The target is a cytidine deaminase from Marinococcus, an enzyme that converts cytidine to uridine; the sequence shown may be one domain of it. The binder is a nanobody, a single antibody domain that reaches its target mainly through three loops, CDR1, CDR2 and CDR3. Both chains are numbered sequentially from their first residue.

Target sequence: MAIENELLERAKQAREQAYVPYSKFPVGAVFVGENGEWFEGCNIENSSYGLSNCAERTAVFSALRTGMRSGKMIAVIADTKGPVAPCGACRQVLSEFLPKDARIVLGNLQGDMKVTTMEELLPGAFGPEDL
Starting nanobody: QVQLVESGGGLVQTGGSLRLSCAASGRTISTYDVGWFRQAPGKEREFVSSILSSNDPTFYANSVKGRFTISRDNAKNTVYLQMNSLKAEDTAVYYCAARNLEIIEVKWGVEYAYWGQGTQVTVSS

Predicted complex (target, then binder):
């Protein structure tokens, strides 16, 4: 079985726990940490929309809480026509904790996926080395 | 058009160790995802372990986690599967397989395109 399928299935399961009363748009994610451990995330909205957290950030923050500071991959899934696209804020957060050549797996509920890299997702991202 | 040859199989007692090699030719293996699969007689081929291109993320079937380790040696153009604490249920023909997975939009289930001939591993009491 392809690992992308396993990651997307786990992300789909995580998506079911999303708290999305405002958008009605649940998203799920799985972040693969540097030690190979998987961390799930789903979006958690707030009535103050700027305080909402996306699935990708939720997954990354779950990993960081354990003391981890980098990962190897992320998978993201939502009910979209084509493979889901992370928002710009999530791309920036991911770029700090994933290397440029990290594999990004983006899926939908219809069995479509896009495999890409962190560099393609956010070319020339601002990072710690720019400070 | 990568060509893969497995080696390192053999007969070993329960609790023993073997290291399988997947030697590649025709192309550098560093740009490929490489997986190990195994097939026991009368059973379907099953996933064992993989190492992906780009940062070498590794993945393991639950049945082998903690006992098997996959690694890549780019200088030798070879992927290894170190198998420790072997059990009778690890007896199978082991295959390595490769795919070149670049930026792409596809259906789920991207299959491995290049396969070796297999190497027999037999674990006896």

The site on the target combines a helix near the start of the chain (I3, E4, N5, L8), a strand running from G111 to T117, and neighboring strand and loop residues such as K72, M73, P99, D101 and R103. It offers greasy patches, scattered charges and a strand with exposed backbone. In the starting model, the nanobody's CDR3 lies along that strand, pairing backbone to backbone, while CDR2 covers I3, K72 and M73. Both the structures and the binding outcomes here are computed from modeled complexes, not measured in a laboratory. Each variant is compared with the reference, the best design so far.

What happens when two CDR3 residues change together, I103→Y/K107→D? The variant is much less likely to bind, by the model. In the reference, binder I103 rests against target T116 and E120, and K107 forms a salt bridge with target D112. The variant has no reliably modeled pose, so its contacts can't be read. Putting a negative charge where K107 faces D112 probably hurts, but the pair doesn't show how much each substitution matters. The reference stays.

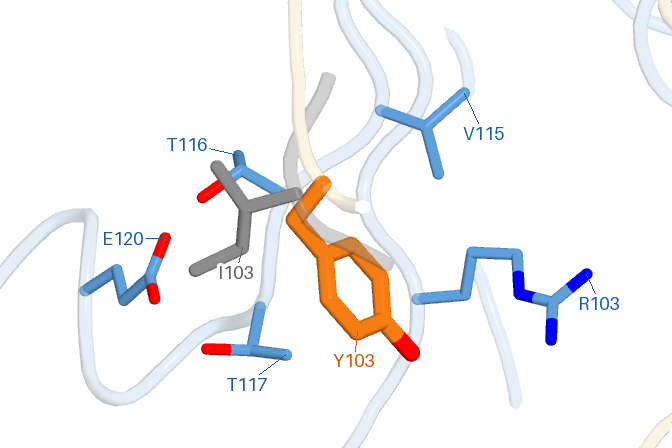
I103→Y on the binder, with target residues R103, V115, T116, T117 and E120. Here and below, any dashes link polar atoms that lie close in one sampled model; some don't hold up in repeat predictions, and the text doesn't count them.

How does the strand-pairing stretch take V106→T/W108→R? Predicted binding is about level, so the reference stays. T106 keeps V106's backbone pairing and side-chain contact with target M113. W108, which spans N5, L8, E9, I77 and the strand from G111 to M113, gives way to an arginine with no lasting contact. Losing that broad aromatic surface without a penalty is surprising, and the contacts don't explain it.

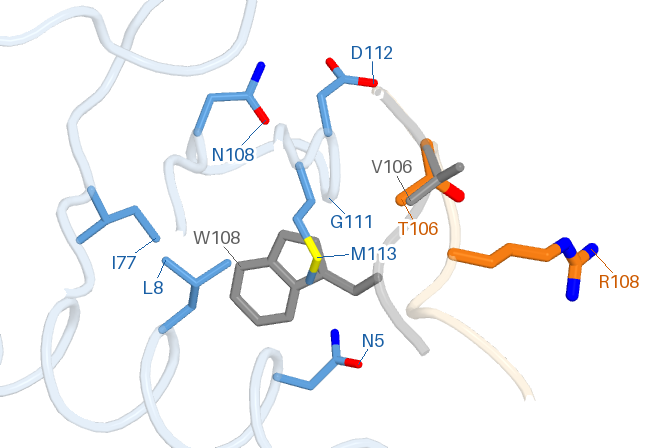
W108→R and V106→T on the binder, with target residues N5, L8, I77, N108, G111, D112 and M113.

And V106→T alone, with W108 kept? This variant ranks higher and becomes the new reference. T106 again pairs with and touches M113, just as V106 does, while neighboring K107 keeps its salt bridge to D112 but loses some packing there. The contacts don't account for the gain. Set beside the previous variant, the result suggests that R108 cancels a benefit from T106.

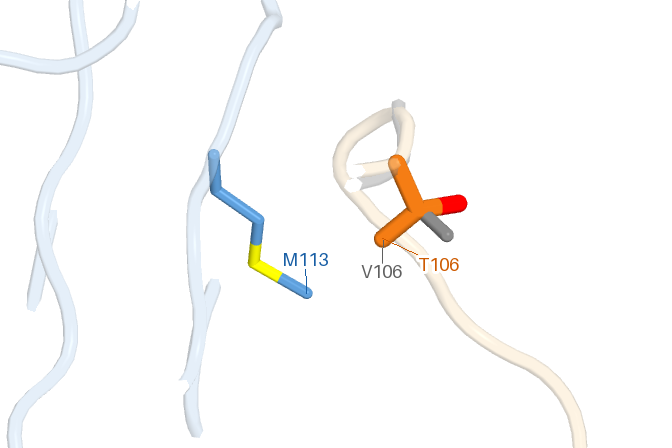
V106→T on the binder, with target residue M113.

Does N55→L/A113→D, one substitution in CDR2 and one late in CDR3, change the picture? Predicted binding is stronger, and the variant becomes the reference. N55 touches only target P99; L55 reaches K72, P99, D101 and A102, and its backbone hydrogen-bonds to K72. D113, like A113, has no lasting target contact. The larger, greasier leucine is the likelier source of the gain, though the two substitutions aren't separated.

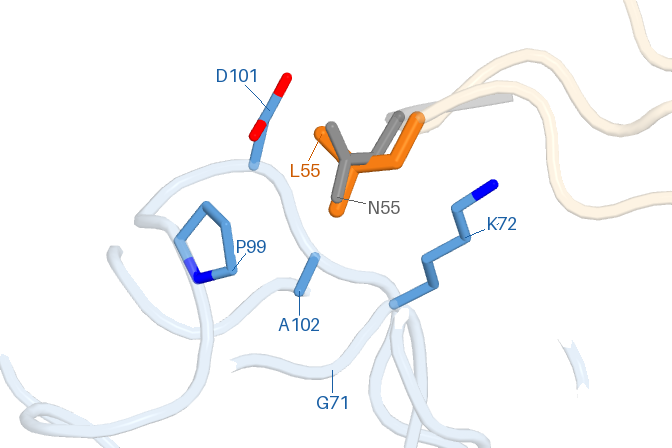
N55→L on the binder, with target residues G71, K72, P99, D101 and A102.

Can the next stretch of CDR3 accept I104→T/E105→H? The pair is predicted to be harmful, and the reference stays. T104 keeps I104's backbone pairing and packing with target V115, while residue 105 shifts its contact from K114 to P83. Threonine is smaller and more polar than isoleucine, which may weaken the fit against V115, but H105 could also contribute.

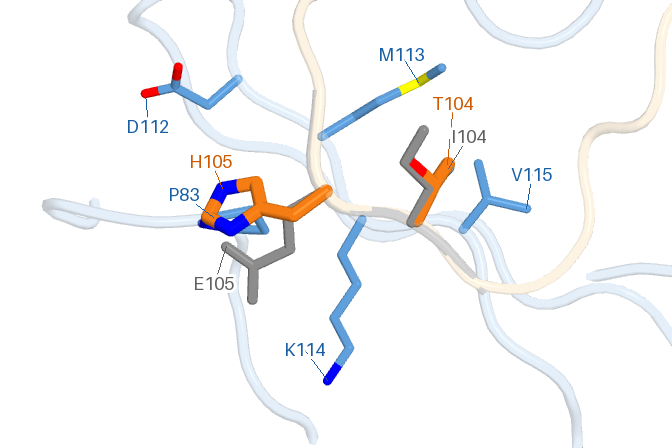
I104→T and E105→H on the binder, with target residues P83, D112, M113, K114 and V115.

What does one extra carbon do in V110→L? By the model, the substitution is harmless: the variant ranks about equal to the reference, which stays. V110 and L110 both pack against target M113. They are similar greasy side chains, which probably explains the small effect.

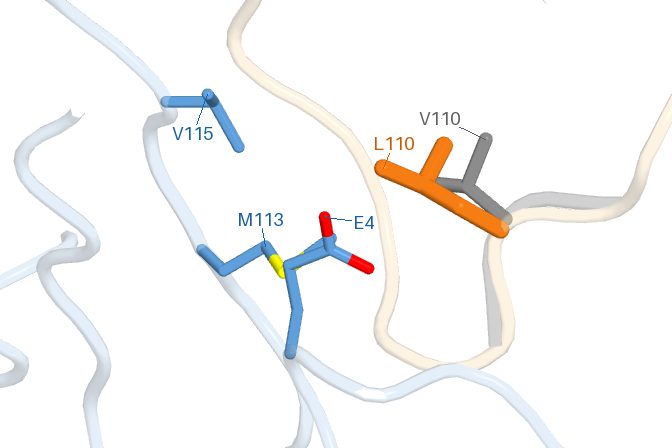
V110→L on the binder, with target residues E4, M113 and V115.

What if a greasy contact and a charged one change together, F59→N/R99→S? Predicted binding is far weaker, and the reference stays. F59 in CDR2 covers target I3, W38 and M73, while R99 in CDR3 forms a salt bridge with E4. The variant's pose is too uncertain to read. Asparagine lacks phenylalanine's greasy ring and serine lacks arginine's charge, so either loss could matter; the pair can't say which does.

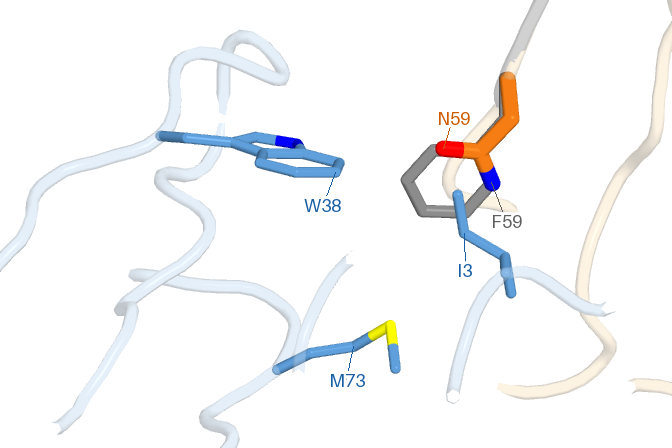
F59→N on the binder, laid onto the earlier design's pose, with target residues I3, W38 and M73.

Would an aromatic ring suit the spot facing V115, as in I104→F? This variant ranks much lower, so I104 remains in the reference. F104 keeps the backbone pairing with V115 but loses the side-chain packing that I104 provides. The phenylalanine is probably too bulky to settle where isoleucine fits.

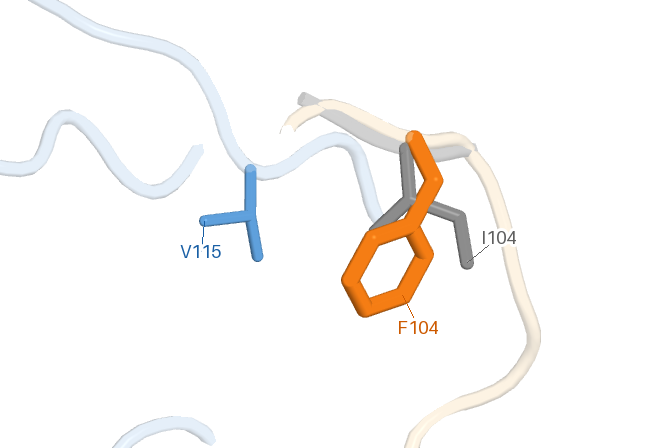
I104→F on the binder, with target residue V115.

What about N100→K/V110→L, which brings back L110 alongside a new lysine? The variant is more likely to bind, by the model, and becomes the reference. L110 packs on M113 as V110 does, and neither N100 nor K100 has a lasting target contact. Since L110 alone makes little difference, K100 or the combination may be responsible, but the contacts don't show how.

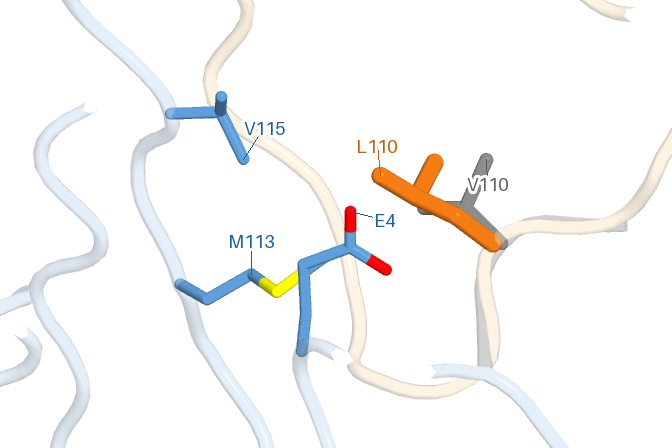
V110→L on the binder, with target residues E4, M113 and V115.

Do a change of shape and a loss of charge matter in L101→I/K107→S? Predicted binding holds about steady, and the reference stays. I101 keeps L101's contacts with target R103 and V115. S107 gives up the salt bridge with D112 for faint contact with G111 and M113, and framework residue F47 loses its contact with M1. The salt bridge may therefore be dispensable, unless I101 offsets its loss.

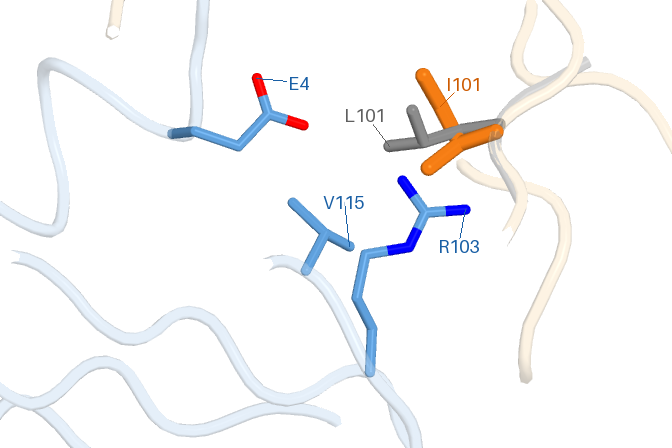
L101→I on the binder, with target residues E4, R103 and V115.

What if a ring is added in CDR2 and another removed from CDR3, S53→Y/W108→G? The variant is predicted to bind less well, and the reference stays. S53's hydrogen bond to target R103 becomes a slight touch from Y53. G108 keeps the backbone pairing with G111, but the tryptophan's packing on N5, L8, I77 and the strand disappears. Losing that large aromatic surface is a plausible cause, though Y53 may share the blame.

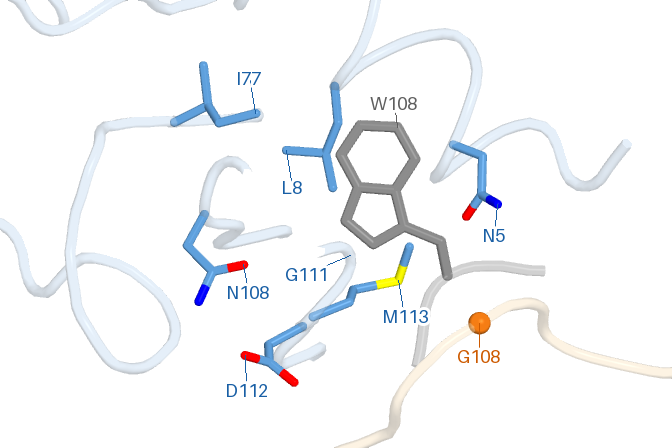
W108→G on the binder, with target residues N5, L8, I77, N108, G111, D112 and M113.

Can L52→Y make more of the helix beside CDR2? It ranks far lower, and L52 stays. Yet Y52 appears to gain contacts: it still packs on I3, M73 and R103, adds E4, and hydrogen-bonds to both E4 and the backbone of I3. The listed contacts don't explain the drop; the tyrosine's extra bulk may carry a cost they don't show.

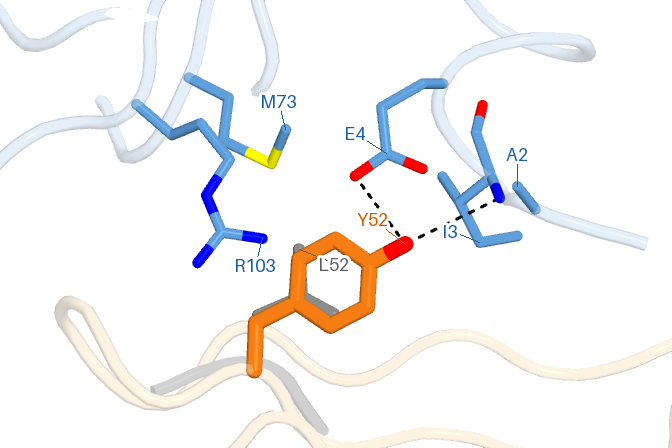
L52→Y on the binder, with target residues A2, I3, E4, M73 and R103.

How do two previously altered positions respond to L55→I/T106→P? The pair is predicted to be very harmful, so L55 and T106 remain. I55 keeps packing on K72, P99 and A102 but loses contact with D101 and the backbone bond to K72. P106 loses the backbone pairing with M113. Proline is poorly suited to strand pairing, a likely part of the problem, but I55's share is unresolved.

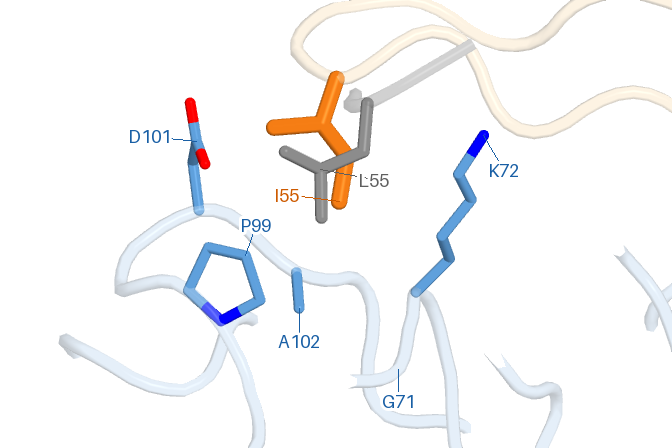
L55→I on the binder, with target residues G71, K72, P99, D101 and A102.

What does W108→R do on its own in this reference? Predicted binding is weaker, and W108 stays. R108 has no lasting target contact, so the tryptophan's packing, its backbone pairing with G111 and its side-chain hydrogen bond to the backbone of D112 all go. Nearby, G109 loses its backbone bond to N5. Arginine probably can't replace the broad aromatic surface here.

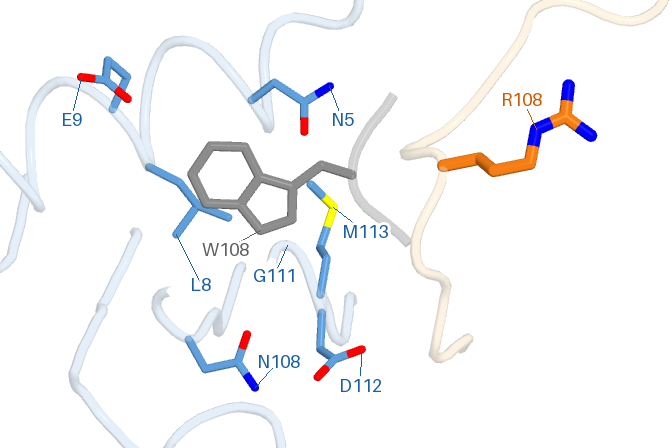
W108→R on the binder, with target residues N5, L8, E9, N108, G111, D112 and M113.

And K107→D, now without a partner? The variant is less likely to bind, by the model, and K107 stays. The salt bridge with target D112 becomes a meeting of two negative charges, and F47 loses its contact with M1. Repulsion between like charges is the simplest explanation.

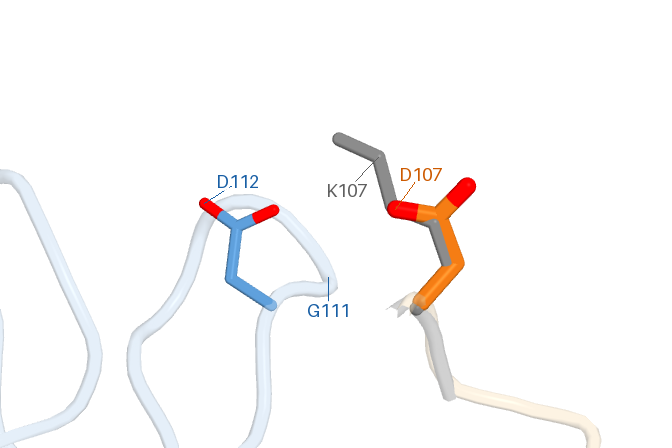
K107→D on the binder, with target residues G111 and D112.

Finally, can larger side chains serve at both positions in S54→R/I104→W? Predicted binding drops sharply, and the reference stays. R54 packs on D101 and T117 but loses S54's hydrogen bond to the backbone of D101. W104 still pairs with and packs on V115, while L52, L101 and W108 each lose a contact nearby. Tryptophan's bulk may disturb these neighbors, though R54 could also be involved.

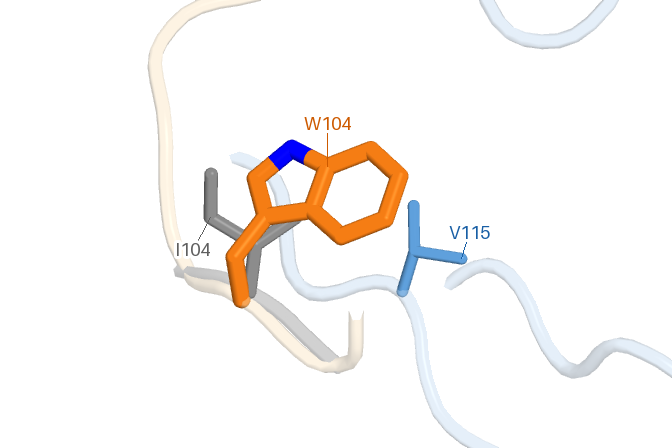
I104→W on the binder, with target residue V115.

The best design is thus the reference set by N100→K/V110→L, which also carries T106, L55 and D113. It is predicted to bind far better than the starting nanobody.

Final nanobody: QVQLVESGGGLVQTGGSLRLSCAASGRTISTYDVGWFRQAPGKEREFVSSILSSLDPTFYANSVKGRFTISRDNAKNTVYLQMNSLKAEDTAVYYCAARKLEIIETKWGLEYDYWGQGTQVTVSS

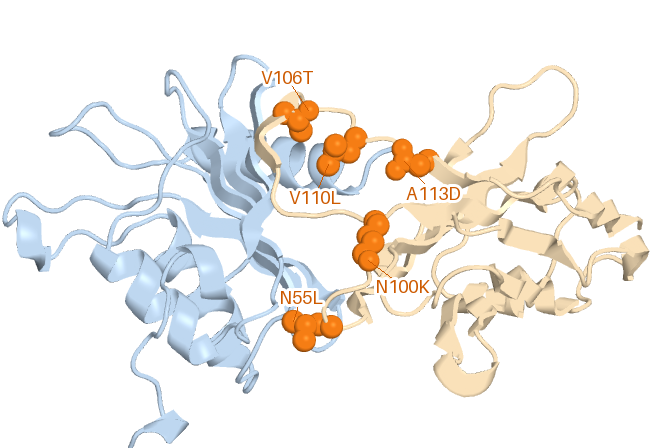
The whole final complex, with the target in pale blue, the binder in pale orange, and side chains that differ from the start as orange spheres.

What does this target want from a binder? The predictions favor a CDR3 that pairs with the strand from G111 to V115 through positions 104, 106 and 108. Position 104 favors isoleucine: phenylalanine fares much worse alone, and threonine and tryptophan fare worse in pairs. Position 106 favors threonine over valine, while proline appears only in a failing pair. Position 108 favors tryptophan's broad aromatic surface; arginine is worse in the later reference, and glycine does poorly alongside another change. At 107, lysine suits D112 and aspartate should be avoided, though serine may be tolerated. Position 110 accepts either valine or leucine.

In CDR2, position 52 favors leucine over tyrosine, and leucine at 55 looks useful for covering K72, P99 and D101. F59 and R99 seem worth keeping for their greasy and charged contacts, but they are tested only together. The benefits of K100 and D113 remain unexplained. Above all, added contacts don't guarantee stronger predicted binding: Y52 gains several and still ranks far lower.